The target is spermidine N(1)-acetyltransferase from the Terrabacteria group.

Target sequence: MTAESDATHWAIEFAGRFIGTARLHSIIPADRRARYAIGILDRDAIGLGLGTEVTLAILRHGFQTLNLHRIDLRVLAYNDRAIRCYLRCGFVEEGRERDAALVGGHWYDDVMMSILEHEWSPRTPR

Starting minibinder: EEEEEEEEEGPNGQQVIRSPRGIKLRAILVDPNLPFDPHEDGLTEEQIELIKKVFLKALKKLRQ

Folding the sequences together gives this model.
Amino acid sequence: MTAESDATHWAIEFAGRFIGTARLHSIIPADRRARYAIGILDRDAIGLGLGTEVTLAILRHGFQTLNLHRIDLRVLAYNDRAIRCYLRCGFVEEGRERDAALVGGHWYDDVMMSILEHEWSPRTPR
Amino acid sequence: EEEEEEEEEGPNGQQVIRSPRGIKLRAILVDPNLPFDPHEDGLTEEQIELIKKVFLKALKKLRQ
Repeated sequence: MTAESDATHWAIEFAGRFIGTARLHSIIPADRRARYAIGILDRDAIGLGLGTEVTLAILRHGFQTLNLHRIDLRVLAYNDRAIRCYLRCGFVEEGRERDAALVGGHWYDDVMMSILEHEWSPRTPR
Repeated sequence: EEEEEEEEEGPNGQQVIRSPRGIKLRAILVDPNLPFDPHEDGLTEEQIELIKKVFLKALKKLRQ
């Protein structure tokens, strides 16, 4: 299996170090939408606000360069840190998929979140 | 004062997005042999190390 051809993957670098990955995938140009994912893999980089900064940069790219209308994601319901990060970036919770993930032999819900282009575009920093 | 994220082309037309606080996002091709989604929660340490190897290899190729 190859990587999805309708996806963009990024390596995240900070202070000269690779700290994680991000992607826009499941890109559907006819509907002007894509799905977002991020993983901060460097444990020392977690909790420093870097996930928020990456997410905001990719939202800008998706809305302004790729001309998307909608970007969405799913996140495990127990991942409070990630959910707070997405809320800070302007994502809105829009749904929940029950028992959508099997992790360590236990079923967990996914929270579905999205952001629309008119909700993201900060007018101008003030 | 707030600064906006910037997009720029790297050497040879590669897309690089920079944040004002020093994050770089480099577009890469994902190795098709990676057997799991690198963005899944609950990755083992072994899976994380494999992801690091794949992405570091791709980044090394982009440093030309």

All structures and binding outcomes here are computed by a model, not measured.

Problem: The starting binder is our template, the best design so far. What do the changes E7K, I17A, K24R and V30I do to it?

Solution: Predicted affinity falls sharply. The binder shifts, and positions 7, 17 and 30 let go of target H61, T65, W10 and H9. R24 keeps its backbone hydrogen bond to target E13, making it the least likely culprit.

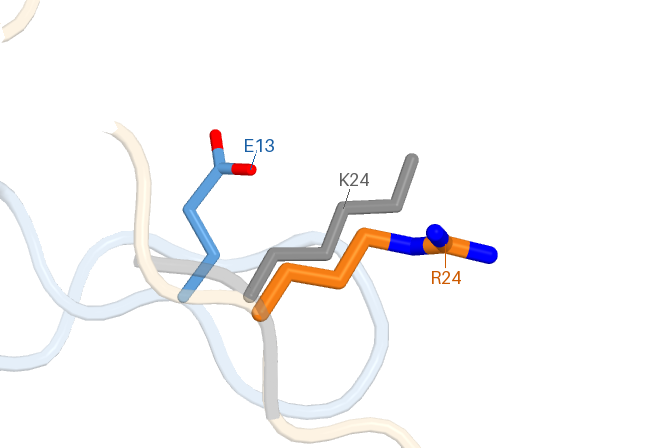
K24R beside target E13, with the old side chain gray, the new one orange and the target blue. Dashes in these pictures mark polar contacts in a single prediction; only those that persist from model to model count as bonds in the text.

Problem: What about R26K, A27V and H39R?

Solution: Computed binding goes down. K26 preserves the salt bridge to target E13. The longer R39 trades histidine's hydrogen bonds with target T21 and R23 for a salt bridge to D110, possibly a poor exchange.

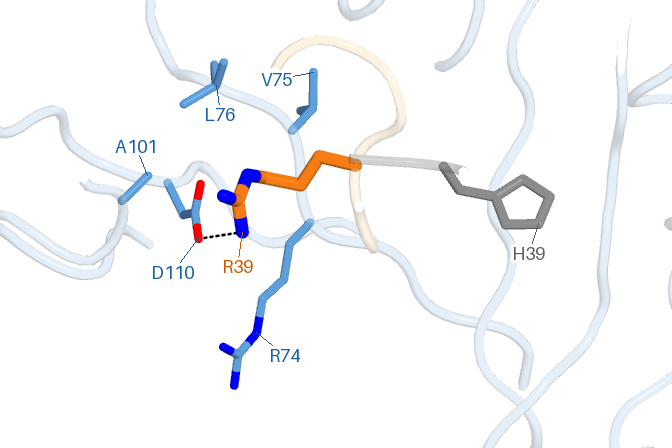
H39R near target L76 and D110, with the old binder laid onto the new pose.

Problem: How do I28S, L56F and L59V fare?

Solution: They bring a large predicted loss. The original side chains lie against target H9, A11, E13 and F18. The variant cannot be placed reliably, so contacts cannot identify the cause.

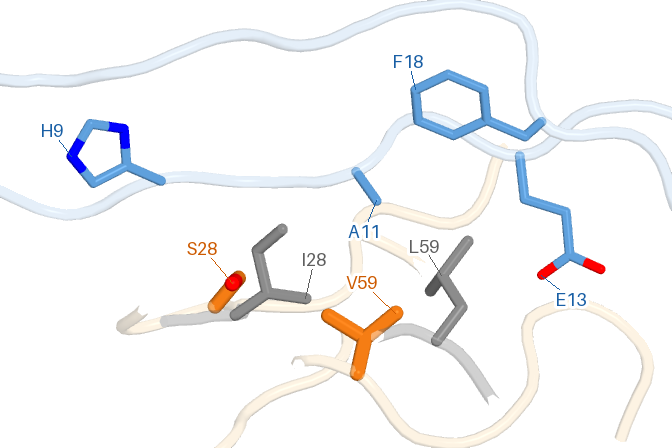
I28S and L59V with target H9, A11, E13 and F18.

Problem: What follows from Q15R, I17E and L25E?

Solution: The design is far less likely to bind, by the model, and its position is uncertain. Template I17 and L25 both cover target W10, and L25 also meets I12, V54 and I58. Carboxylates probably suit this greasy patch badly.

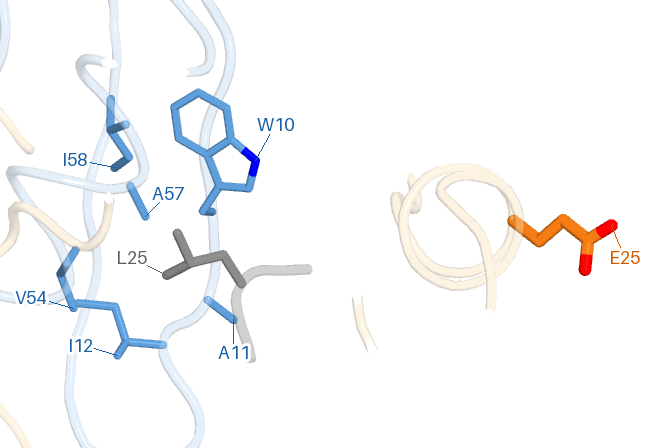
L25E laid onto the earlier pose, among target W10, I12, V54 and I58.

Problem: And the uncharged replacements Q15A, I17V, K24M and L59A?

Solution: Predicted affinity decreases steeply, again without a dependable structure. Trimming binder I17 and L59 may weaken packing against target W10 and A11, though neither change is tested alone.

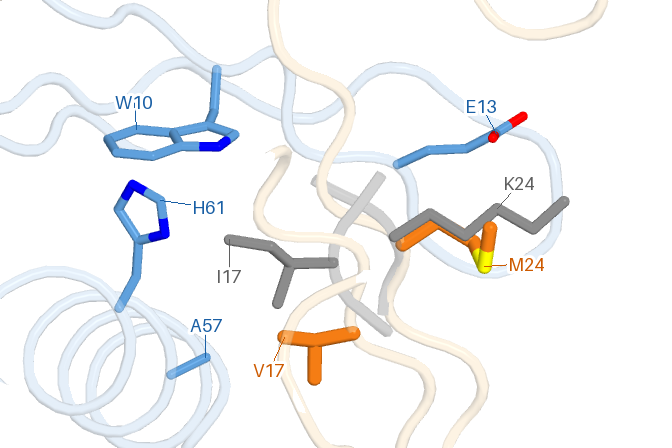
K24M and I17V with target W10, E13 and H61.

Problem: What happens with K24L, I28V, D37S and P38D?

Solution: Predicted affinity rises, and this becomes the template. The salt bridge to target R23 passes from binder position 37 to 38, while L24 and V28 keep their backbone pairing. Binder F36 settles against target H9 and R23, and binder H39 moves from target T21 toward L76. The rearranged loop may explain the gain.

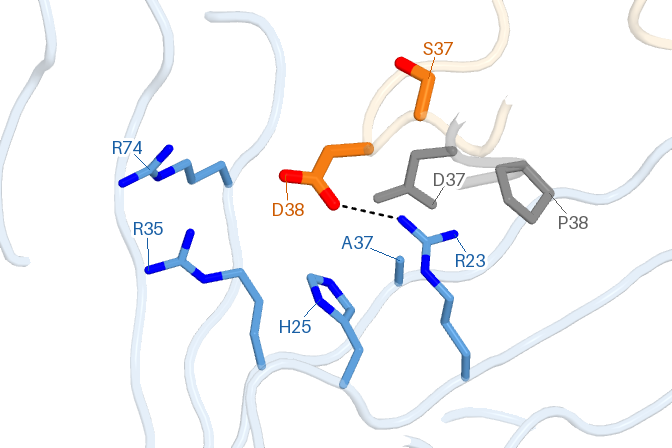
P38D and D37S near target R23, H25 and R74, with the old binder laid onto the new pose.

Problem: How does this template respond to R26K, S37G and E40G?

Solution: Computed binding holds level, so the template stays. Lysine supplies the same charge to target E13 as arginine. G37 gains a backbone hydrogen bond to target R23, perhaps offsetting the one G40 loses to target I40.

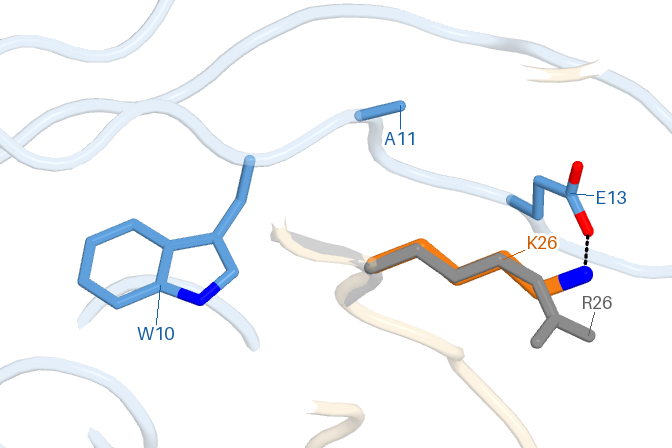
R26K beside target A11 and E13.

Problem: Where do E5T, Q15R, I23V and A27V lead?

Solution: Predicted affinity is about the same, and nothing is kept. T5 loses a salt bridge to target R60, and R15 loses hydrogen bonds to target W10 and H61. The shorter V23 still reaches target F14, and new packing by V27 against target T8 and W10 may compensate.

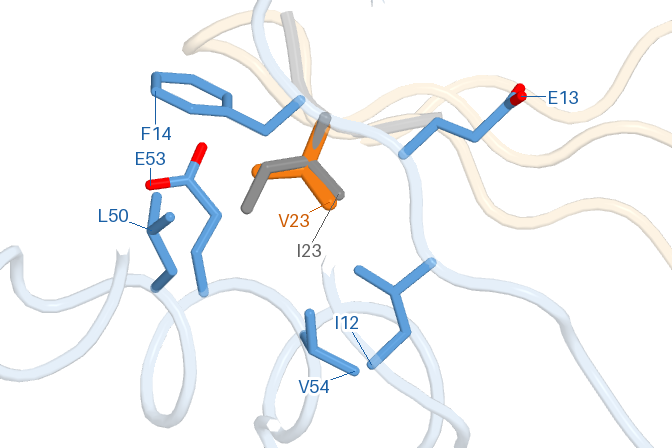
I23V among target F14, L50, E53 and V54.

Problem: What is the effect of E4Q, L24V, E40N and R63M?

Solution: There is no clear predicted gain or loss, and the template stands. Q4 hydrogen-bonds to target R60, V24 keeps its backbone pairing, and N40 bonds to the backbone of target I38. M63 gives up a salt bridge to target E13, which seems dispensable here.

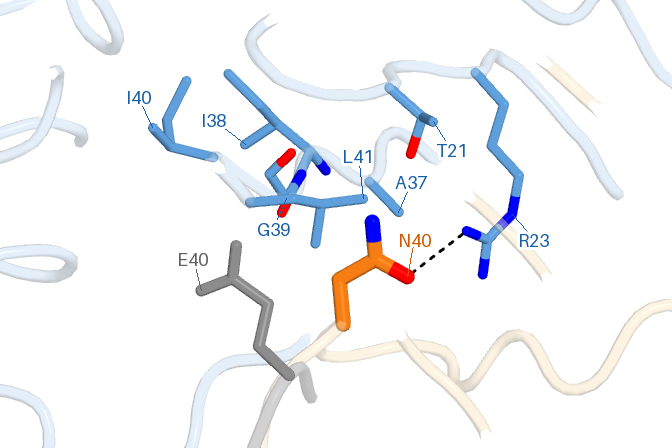
E40N near target I38, G39 and I40.

Problem: Suppose the round brings L29S, E40P and L59I?

Solution: Computed binding goes up, and all three carry forward. I59 meets target A11, E13 and F18 just as leucine does, and S29 has no lasting contact. P40 rests on target G39 and may stiffen the loop, where binder D38 gains a salt bridge to target R74.

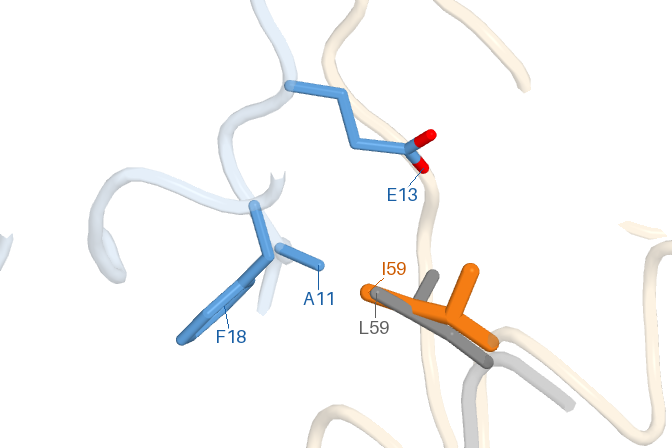
L59I against target A11, E13 and F18.

Problem: What do P20V, L25K and G42K do?

Solution: The predicted loss is large. K25 leaves the hydrophobic patch around target W10 and V54 to pair with E13, and the strand's backbone bonds slip out of register. The cost of burying a charge probably drives this rearrangement.

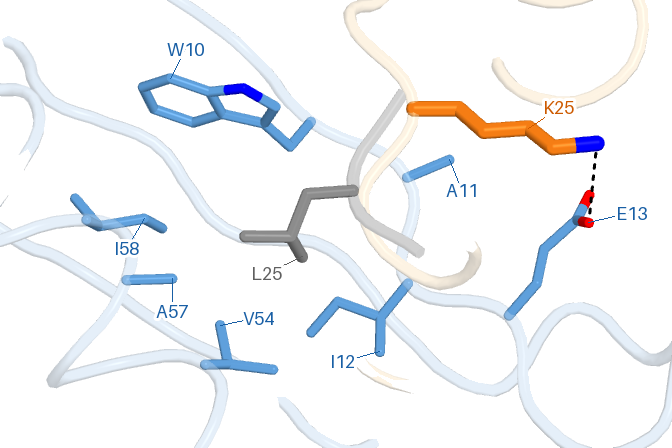
L25K with target W10, I12, E13 and V54.

Problem: How about I23G, D38P and H39R?

Solution: Predicted affinity falls a long way. G23 has no side chain to fill the space by target F14, L50 and V54, and P38 forfeits the salt bridges to target R23 and R74. R39 pairs with target D110, evidently too little compensation.

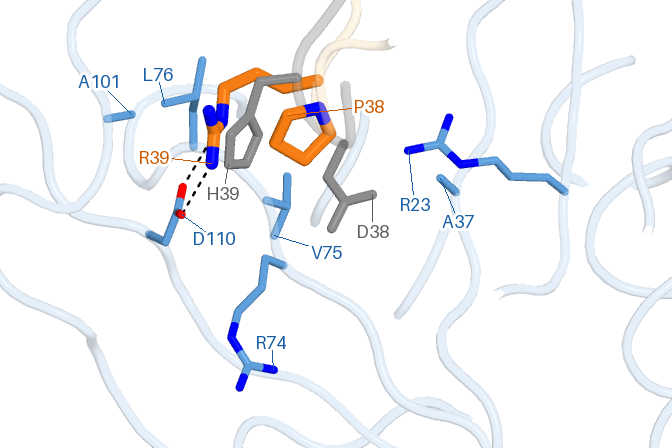
H39R and D38P near target R23, R74, L76 and D110.

Problem: What comes of E4I, Q15E, S37M and I51D?

Solution: By the model, binding is much less likely. Although M37 leans on target R23, positions 4 and 15 release target R60 and H61. D51 also puts a charge near hydrophobic target L41, which may add to the cost.

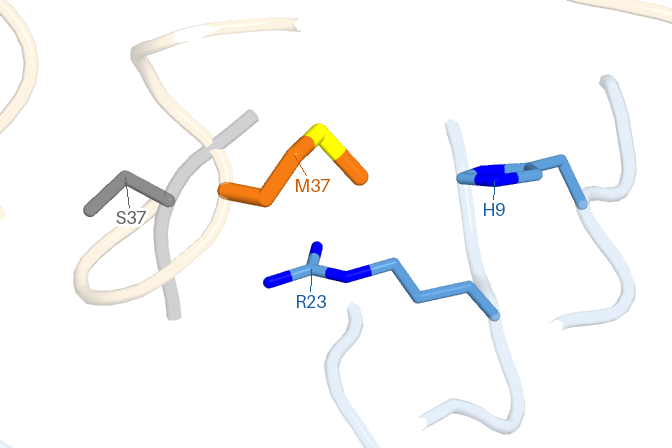
S37M beside target H9 and R23.

Problem: And if the changes are E4Q, V30K, F36S and H39V?

Solution: Predicted affinity decreases. S36 lacks the ring that covers target H9 and R23, while V39 loses histidine's packing and its hydrogen bonds to target R74 and D110. A looser hold by this loop is a plausible cause.

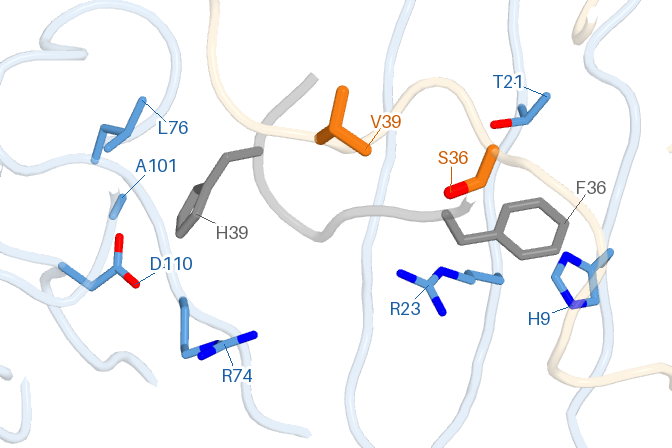
H39V and F36S with target H9, R23, R74 and D110.

Problem: How does a round of I23G, F36V and S37F turn out?

Solution: Computed binding drops steeply. F37 finds target G39 and L41, but V36 loses target H9, and G23 again withdraws from target F14 and L50. Both rounds containing I23G fare very poorly, suggesting that this position needs a side chain.

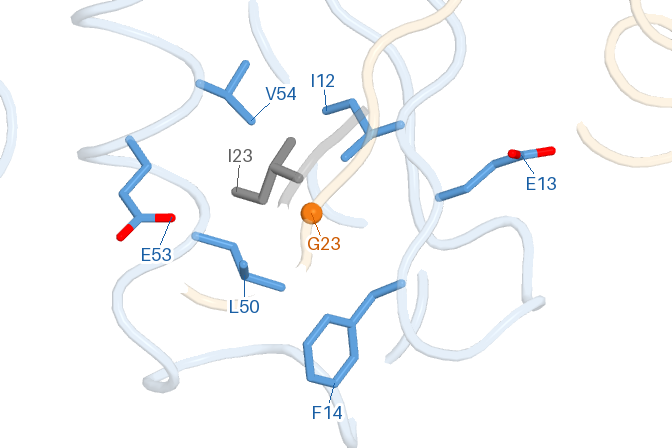
I23G among target F14, L50 and V54.

Problem: What results from E1Y, E7Y, I23V and H39K?

Solution: The result is a predicted loss. Y7 retains the hydrogen bonds to target H61 and T65, but V23 touches only target F14. K39 pairs with target D110 while losing R74. Since I23V appears earlier without net harm, suspicion leans toward H39K.

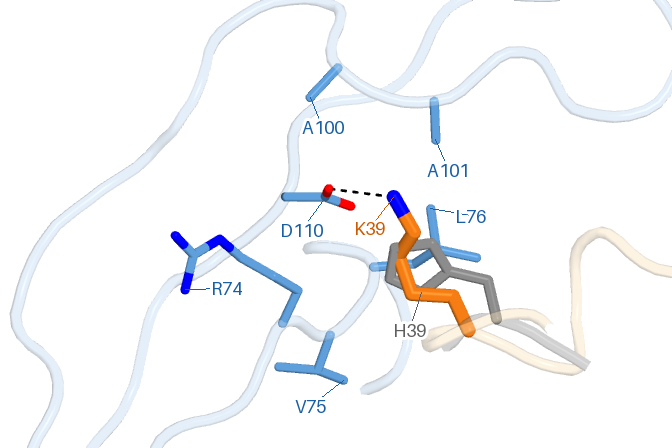
H39K near target R74, L76 and D110.

Problem: What should we expect from R21N, L25E, F36V and R63A?

Solution: Predicted affinity decreases greatly. E25 stays against target W10 and V54 but loses I12 and I58, probably another mismatch of charge and nonpolar surface. N21 and A63 also surrender salt bridges to target E53 and E13.

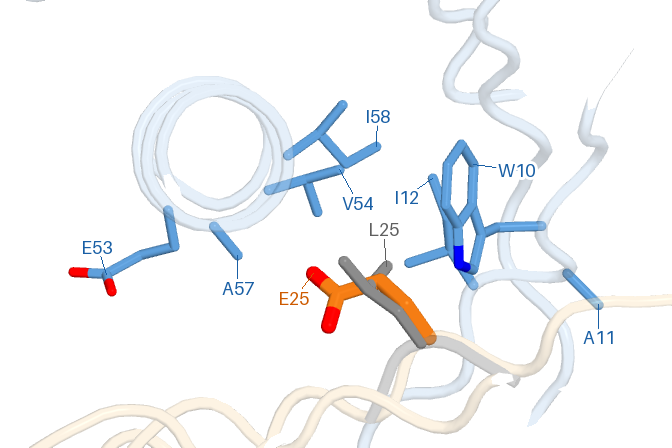
L25E among target W10, I12, V54 and I58.

Problem: Where do A27G, G42A and L43Y take the design?

Solution: Predicted affinity increases, giving a new template. Y43 reaches target L41, whereas the leucine has no stable contact. Positions 27 and 42 only graze the target before and after, so the added aromatic packing is a reasonable but unproven explanation.

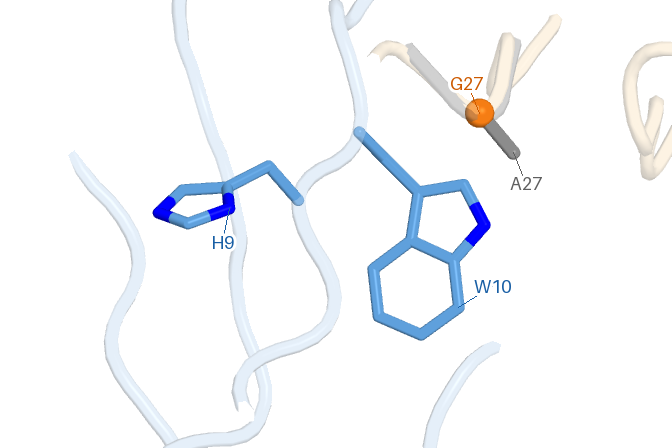
A27G beside target H9 and W10.

Problem: What do E9V, F36L and K52R bring?

Solution: Computed binding is essentially unchanged, and the template remains. V9 stays off the interface, L36 keeps target R23 but not H9, and R52 keeps target F18 but not L41. Binder D38 regains its salt bridge to target R74, lost in the previous round, perhaps evening things out.

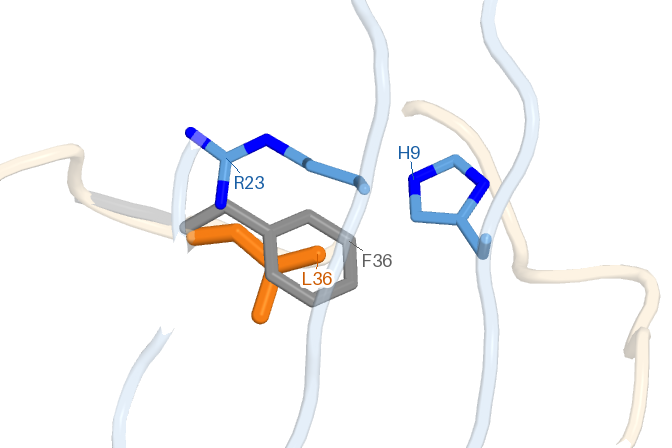
F36L beside target H9 and R23.

The best design overall carries K24L, A27G, I28V, L29S, D37S, P38D, E40P, G42A, L43Y and L59I. It shows a large predicted gain over the start, with a confidently modelled interface.

Final sequence: EEEEEEEEEGPNGQQVIRSPRGILLRGVSVDPNLPFSDHPDAYTEEQIELIKKVFLKAIKKLRQ

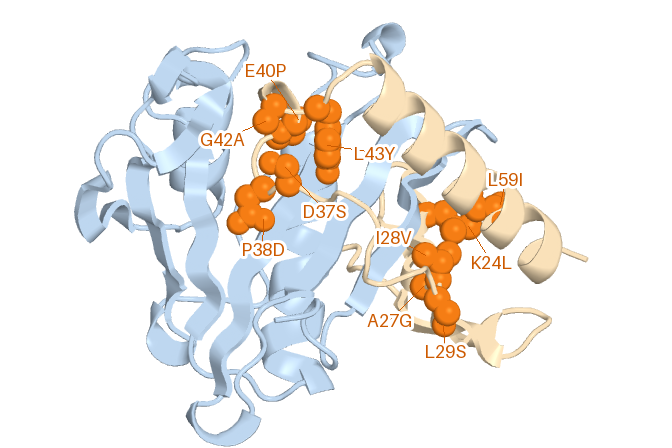
The final complex, with the target pale blue, the binder pale orange and side chains that differ from the start as orange spheres.

The predictions favor a binder whose backbone at positions 24, 26 and 28 pairs with target E13, A11 and H9. Alongside, they favor hydrophobic side chains at binder 17, 23 and 25, covering target W10, I12, F14 and V54. Polar groups line the rim, with binder 4, 7 and 21 meeting target R60, H61 and E53, and a positive charge at binder 26 meeting target E13. On the binder's helix, nonpolar F55, L56 and I59 cover target F18.

In the binder's long loop, the favored combination is a bulky nonpolar residue at 36, aspartate at 38 facing target R23, histidine at 39 by target L76 and D110, proline at 40, and tyrosine at 43 against target L41. Although no change is tested alone, the predictions argue against a charge at 25, glycine at 23, a smaller or charged residue at 17, and replacing H39.